# Mutating a nanobody against the quinol monooxygenase YgiN

The nanobody covered a surface of YgiN, a quinol monooxygenase from Bacteroidota, made up of a helical stretch and the edge of a neighbouring strand. All structures and binding outcomes here are predictions drawn from modelled interfaces, not measurements.

Target sequence: MVQVIVFYSVLPIFESPYTTLFSKVRENVLKEDGCIQYELFVSPFNPLRFCLVEKWVSQTALDAHLTTNHMADYFAQSRDFFTDKPIIEIKDIVNERYL

Starting nanobody: QVQLVESGGGLVQAGGSLRLSCAASGFTDYIVIVHWYRQAPGKEREWVAAILMGRPYTHYADSVKGRFTISRDNAKNTVYLQMNSLKPEDTAVYYCNVIVFSQHHLVEQYWGQGTQVTVSS

A model of the two together, with the target as the first chain:
Amino acid sequence: MVQVIVFYSVLPIFESPYTTLFSKVRENVLKEDGCIQYELFVSPFNPLRFCLVEKWVSQTALDAHLTTNHMADYFAQSRDFFTDKPIIEIKDIVNERYL
Amino acid sequence: QVQLVESGGGLVQAGGSLRLSCAASGFTDYIVIVHWYRQAPGKEREWVAAILMGRPYTHYADSVKGRFTISRDNAKNTVYLQMNSLKPEDTAVYYCNVIVFSQHHLVEQYWGQGTQVTVSS
Repeated sequence: MVQVIVFYSVLPIFESPYTTLFSKVRENVLKEDGCIQYELFVSPFNPLRFCLVEKWVSQTALDAHLTTNHMADYFAQSRDFFTDKPIIEIKDIVNERYL
Repeated sequence: QVQLVESGGGLVQAGGSLRLSCAASGFTDYIVIVHWYRQAPGKEREWVAAILMGRPYTHYADSVKGRFTISRDNAKNTVYLQMNSLKPEDTAVYYCNVIVFSQHHLVEQYWGQGTQVTVSS
């Protein structure tokens, strides 16, 4: 399994356009083969600070996701929405345990 | 600095072929996604194809499947778009777009200046 965590802040003028764009893209992402999780969270300390949490069954599933039309469209439309370049963390999950 | 140079556009008869190139420089050991987009006069930009540079995963728009092939030459840091069975509807400026995941985990986006493709009937 592969976990992806993305951190970014959105310019105030793009808050509503961004959440609208993300909601539409998420509908398509959840239909992708091998998508386990694709959830957007906002910081309680900054309403413009987001954390996207993703989980994919495999690296192949993540590679397929990154090359889809809806992700290309998302990257293109959101190009100027961010205050900083987004930070992406990619982690290979070897073992998982739950409480 | 990342630099993108598209080439290979031109005038071609319907049914003909062209091969576009997107030469990228300034990349190192990063995940890179390359897209081709096109824009006809008075129309919105349309996504055409994508390739993942590190692992040759590809996707195509339905309008070009079976006619266009995206590929890469790792030694030259160049992505190609082979366009076969061209139609007048394929007439557009074609743009190379690159998404880079840098060594500092930053996501960066770059666009080329475009190359004109004209398909005559």

Residues are numbered sequentially along each chain, not by an antibody scheme. In the starting model, the binder's CDR2 lay against target residues Q59 to T68, while CDR1 and the framework met L66, N69, A72 and R79. CDR3 reached from target F75 to the segment between K85 and I88. Each mutant was built from the current lead, initially the starting nanobody, and compared with it.

## 1. Positions 33 and 105

The binder was changed from I to F at position 33 and H to L at position 105. I33, in CDR1, had touched target L66, while H105, in CDR3, had rested on target I88 and shared a backbone hydrogen bond with it. The mutant ranked far worse and had no reliable pose. The phenyl ring may have crowded the helix, but the two effects could not be separated.

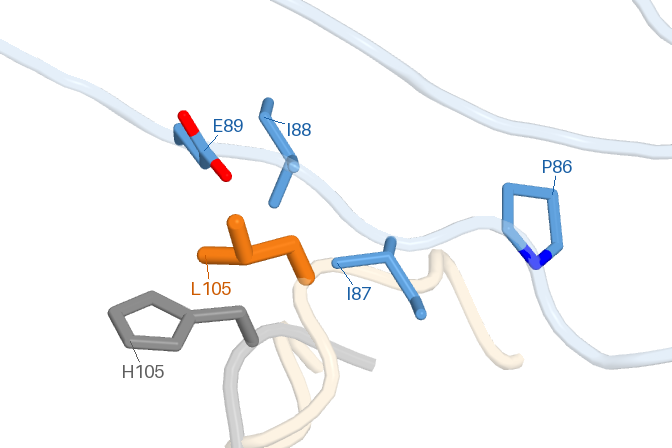
H to L at position 105, overlaid on the earlier pose near target P86 to E89, with the old side chain gray, the new one orange and the target blue. The close-ups each come from a single predicted structure, whose polar contacts are dashed; the discussion ignores those that don't recur across predictions.

## 2. Position 99

I to W at position 99 replaced a CDR3 side chain that lay against target F75. This ranked far worse, and the model could not place the binder with confidence. Tryptophan's rigid double ring was probably too large for the space beside the helix.

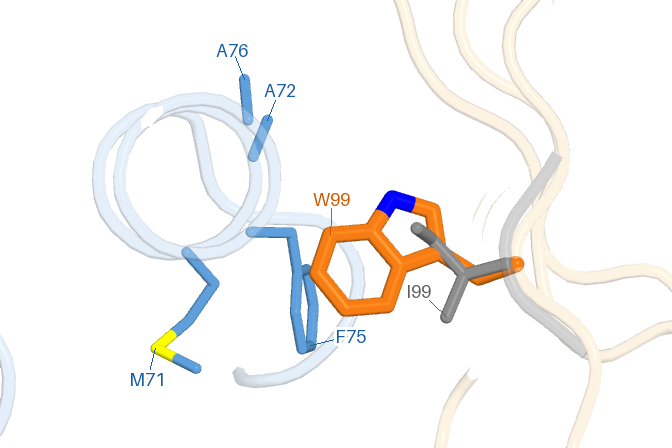
I to W at position 99, overlaid on the earlier pose near target M71, A72, F75 and A76.

## 3. Positions 52 and 107

This mutant combined L to M at position 52 with V to G at position 107. L52, in CDR2, had contacted target D63. V107, in CDR3, had touched target P86 and I88, with a backbone hydrogen bond to P86. The pair ranked worse, with an uncertain pose. Glycine removes the nonpolar side chain and loosens the backbone, though either mutation could have been responsible.

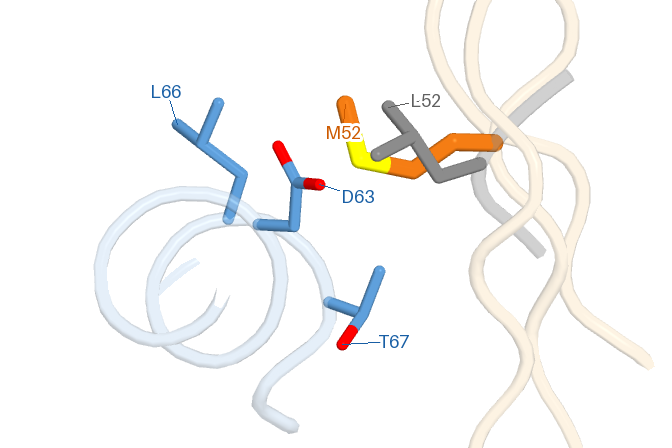
L to M at position 52, with target D63, L66 and T67.

## 4. Positions 33 and 105

The residues facing target L66 and I88 were changed again, from I to V at position 33 and H to D at position 105. The mutant ranked far worse, and no dependable pose emerged. Valine may have fallen short of L66, or aspartate's charge may have been poorly suited to nonpolar I88.

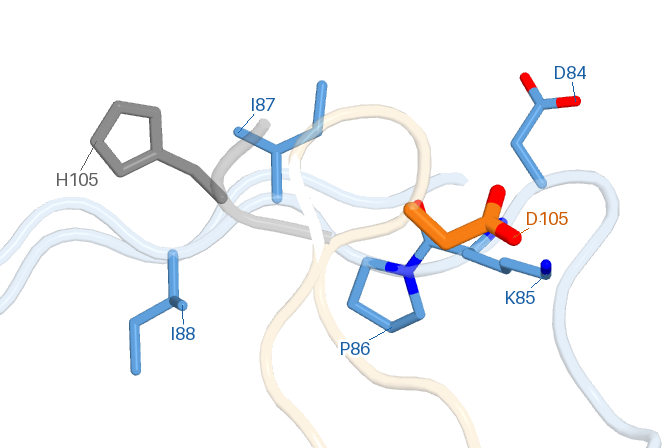
H to D at position 105, overlaid on the earlier pose near target D84 to I88.

## 5. Positions 106 and 108

L to F at position 106 was paired with E to N at position 108. Both original CDR3 residues had touched target K85, E108 through a salt bridge. The result ranked worse and its placement was unresolved. Neutral asparagine cannot form that salt bridge, although the bulkier phenylalanine may also have mattered.

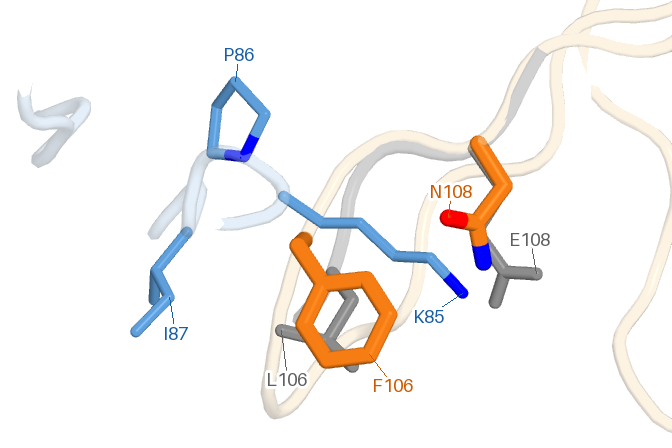
L to F at position 106 and E to N at position 108, overlaid on the earlier pose near target K85, P86 and I87.

## 6. Positions 55 and 106

The mutations were R to K at position 55 and L to P at position 106. R55, in CDR2, had touched target Q59 and formed a salt bridge with D63, while L106 had contacted target K85. This combination ranked far worse, without a trustworthy pose. Lysine keeps the charge, so proline is a plausible, unproven cause: it constrains the backbone between two residues that hydrogen-bonded to the target.

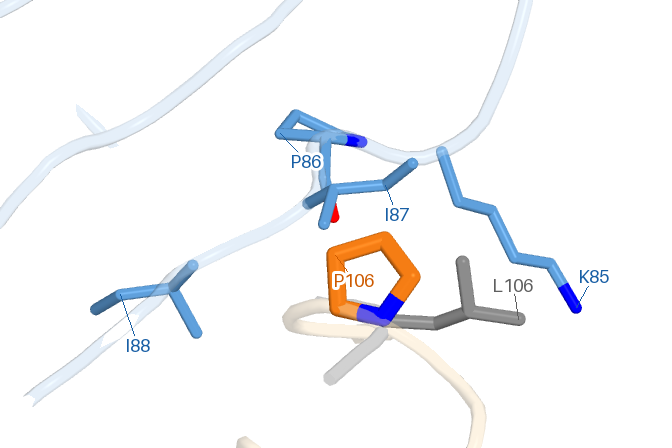
L to P at position 106, overlaid on the earlier pose near target K85 to I88.

## 7. Position 52

L to M at position 52, beside target D63, was tested alone. It ranked worse and gave no firm pose. This mutation was thus unfavourable even without the glycine of mutant 3, perhaps because flexible methionine fitted less snugly than branched leucine.

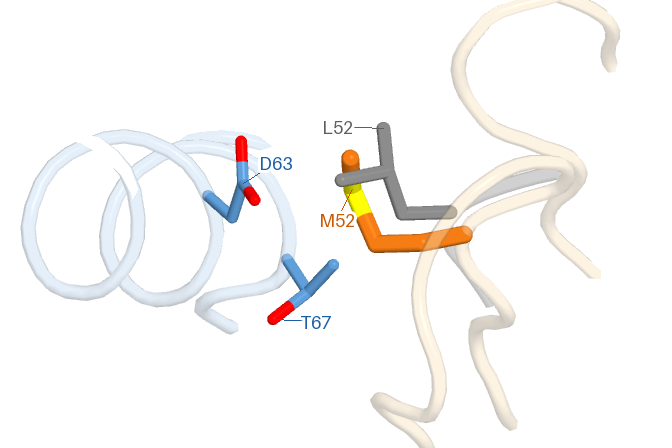
L to M at position 52, with target D63 and T67.

## 8. Position 101

F to Y at position 101 added a hydroxyl to a CDR3 ring that had rested on target I88. The mutant ranked worse, and its pose was doubtful. A longer, more polar side chain may have been hard to accommodate on this nonpolar patch.

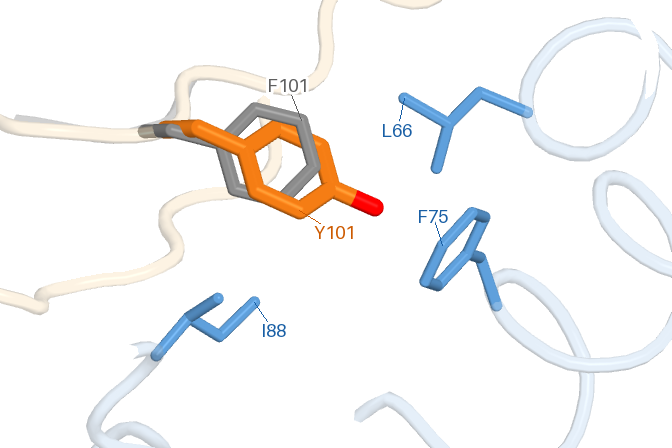
F to Y at position 101, with target L66, F75 and I88.

## 9. Positions 33 and 107

I to V at position 33 and V to A at position 107 shortened side chains that had touched target L66 and target P86 and I88, respectively. Together they ranked worse, with no settled pose. Lost nonpolar contact at one or both sites was a likely explanation.

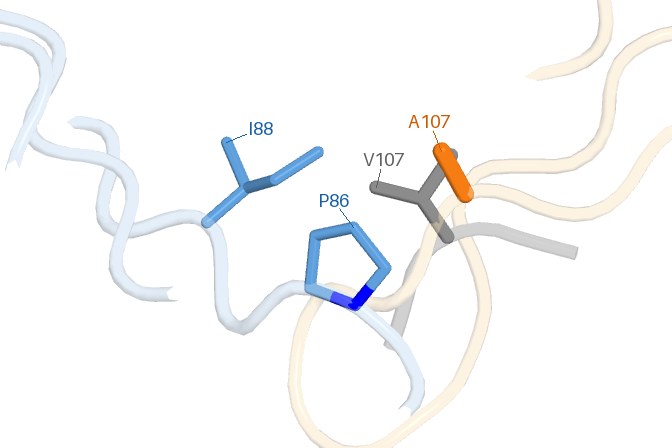
V to A at position 107, with target P86 and I88.

## 10. Positions 50 and 108

A to Y at position 50 was combined with E to Q at position 108. A50, in CDR2, had sat against target T67, and E108 had paired with target K85. The mutant ranked far worse and could not be positioned reliably. Tyrosine may have clashed where only a methyl group had been, while glutamine also removed the negative charge.

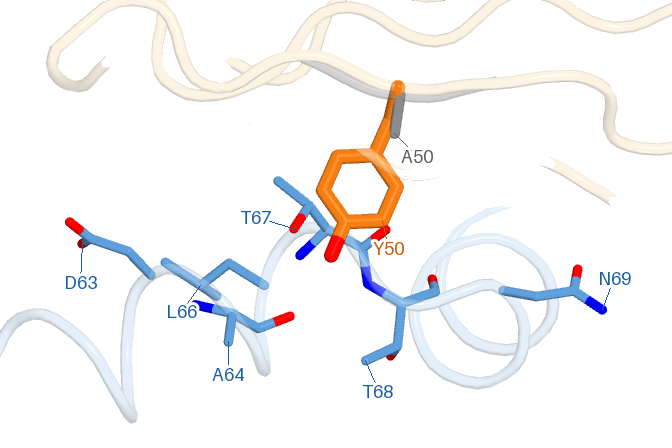
A to Y at position 50, overlaid on the earlier pose near target D63, A64 and L66 to N69.

## 11. Positions 101 and 109

CDR3 received F to H at position 101 and Q to L at position 109. F101 had touched target I88, while Q109 had contacted target R79 and hydrogen-bonded to the backbone of F75. These ranked far worse, leaving the pose uncertain. Leucine's side chain cannot make that bond, and histidine brings polarity to I88, so either could have contributed.

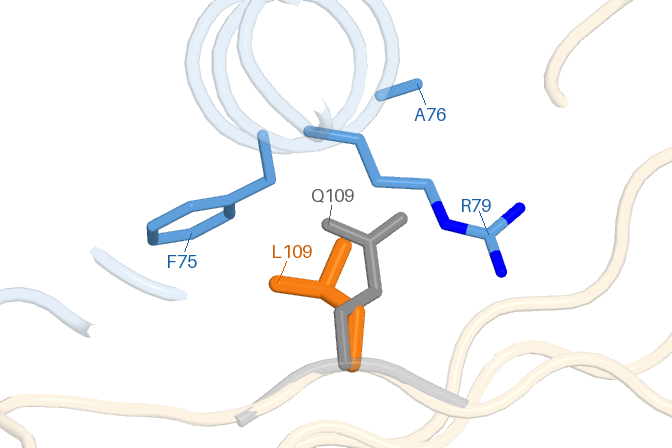
Q to L at position 109, overlaid on the earlier pose near target F75, A76 and R79.

## 12. Positions 105 and 106

H to G at position 105 and L to R at position 106 replaced the residues lying against target I88 and K85. The mutant ranked better and became the current lead. G105 kept the backbone hydrogen bond to I88, and R106 touched both K85 and I87. Binder Y37 and F101 gained contacts with target A76 and I90, respectively, while binder I99 drew back from F75. Glycine may have eased the loop's turn, or arginine's long side chain may have covered more of the strand, but neither was tested alone.

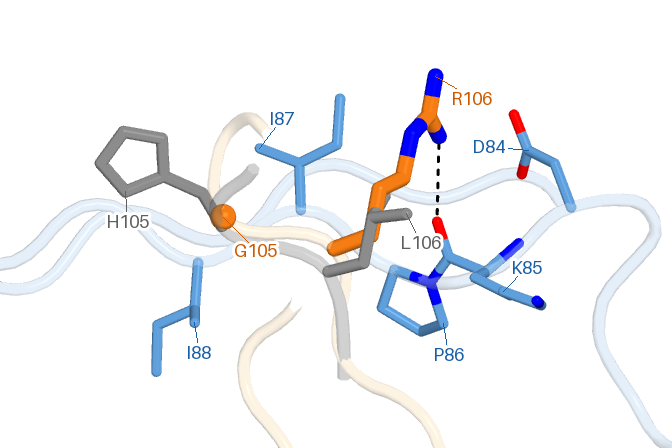
H to G at position 105 and L to R at position 106, with target D84 to I88.

## 13. Position 99

I to W at position 99 was applied to the current lead, in which I99 only grazed target F75. It ranked far worse, with no credible pose. The looser contact apparently had not opened enough room for tryptophan.

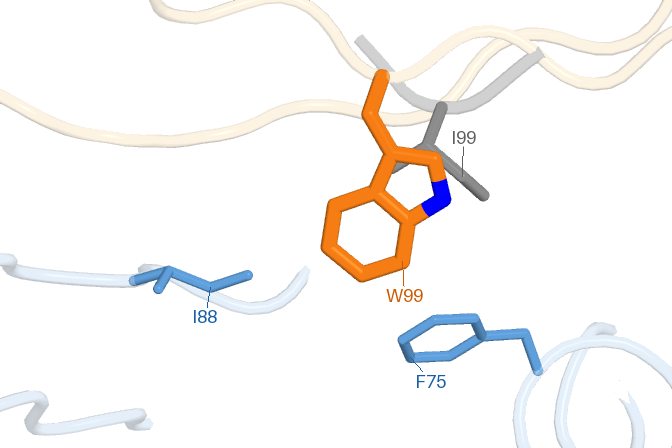
I to W at position 99, with target F75 and I88.

## 14. Position 57

Y to S at position 57 removed a CDR2 ring that had lain across target D63, A64 and T67. This mutant ranked better and was carried forward. S57 stayed against D63 and hydrogen-bonded to its backbone and to T67. Binder I33, L52 and H59 gained contacts with target F75, L66 and A64, respectively. The contacts gained by Y37 and F101 in mutant 12 were lost, as was that of binder W111 with target R79. The small hydroxyl side chain probably suited this polar part of the helix and let CDR2 settle closer.

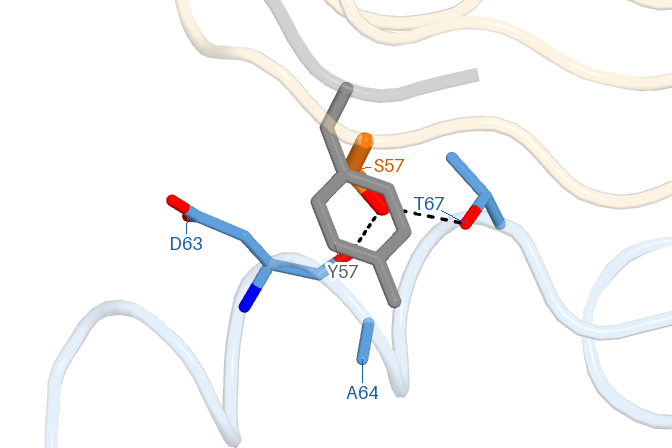
Y to S at position 57, with target D63, A64 and T67.

## 15. Position 99

With I99 back against target F75, I to W at position 99 was introduced into the serine-bearing lead. The mutant ranked far worse and lacked a convincing pose. The same result in three backgrounds suggested a local limit on size.

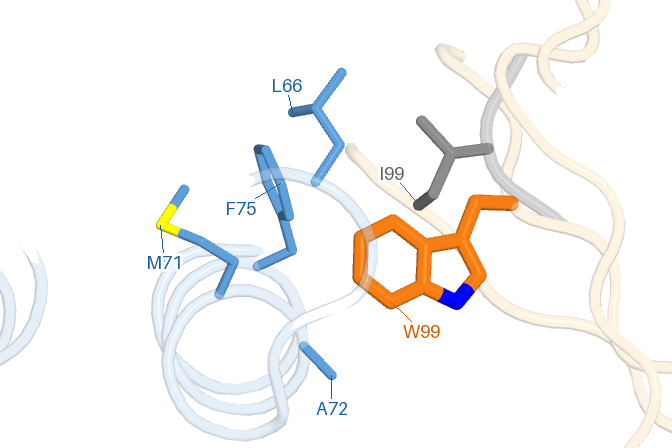
I to W at position 99, with target L66, M71, A72 and F75.

## 16. Positions 101 and 109

F to V at position 101 and Q to N at position 109 shortened the residues contacting target I88 and target F75 and R79, respectively. The pair ranked better and became the current lead. V101 still touched I88. N109 kept the hydrogen bond to the F75 backbone and the contact with R79, and added a hydrogen bond from its own backbone to R79, which binder W111 touched once more. Smaller side chains of similar chemistry may have let CDR3 sit closer, though the gain could not be assigned to either.

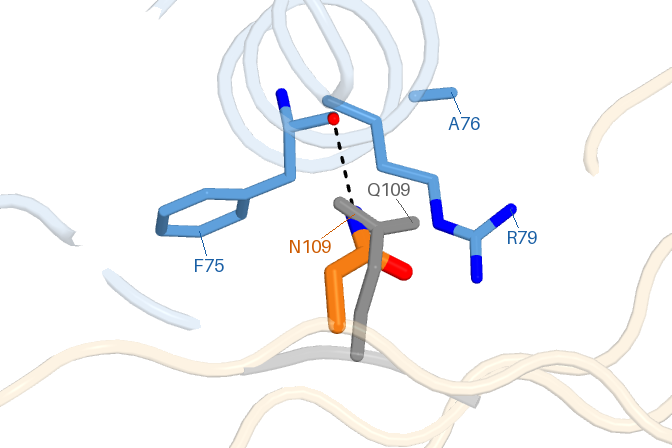
Q to N at position 109, with target F75, A76 and R79.

## The final design and the target's preferences

Mutant 16 was the best overall, ranking far better than the start with a confidently predicted interface. It carried S57, V101, G105, R106 and N109.

Final nanobody: QVQLVESGGGLVQAGGSLRLSCAASGFTDYIVIVHWYRQAPGKEREWVAAILMGRPSTHYADSVKGRFTISRDNAKNTVYLQMNSLKPEDTAVYYCNVIVVSQHGRVENYWGQGTQVTVSS

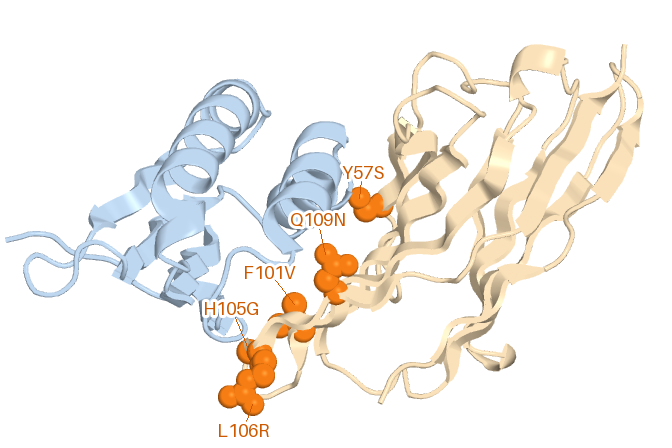
The whole final complex, with the target pale blue, the binder pale orange and the side chains that differ from the start as orange spheres.

Along the helical surface, the predictions favoured a small hydrogen-bonding residue at binder position 57, beside target D63 and T67, and leucine over methionine at 52. Binder R55 kept its salt bridge to D63, and A50 stayed against T67. Binder H35, Y37, W47 and H59 held target A64 to A72 but were never varied.

On the nonpolar patch of target L66, F75 and I88, the models favoured medium-sized aliphatic residues at binder positions 33, 99, 101 and 107. They also favoured a short amide at 109 and a CDR3 backbone able to pair with target P86 and I88, with glycine and arginine together at 105 and 106. Binder E108 still touched K85 but no longer formed a salt bridge, so the need for its charge remained unclear.

The predictions argued most directly against tryptophan at 99, methionine at 52 and tyrosine at 101. Tyrosine at 50, proline at 106, leucine at 109 and smaller residues at 33 or 107 also appeared best avoided, although each was seen only alongside another mutation.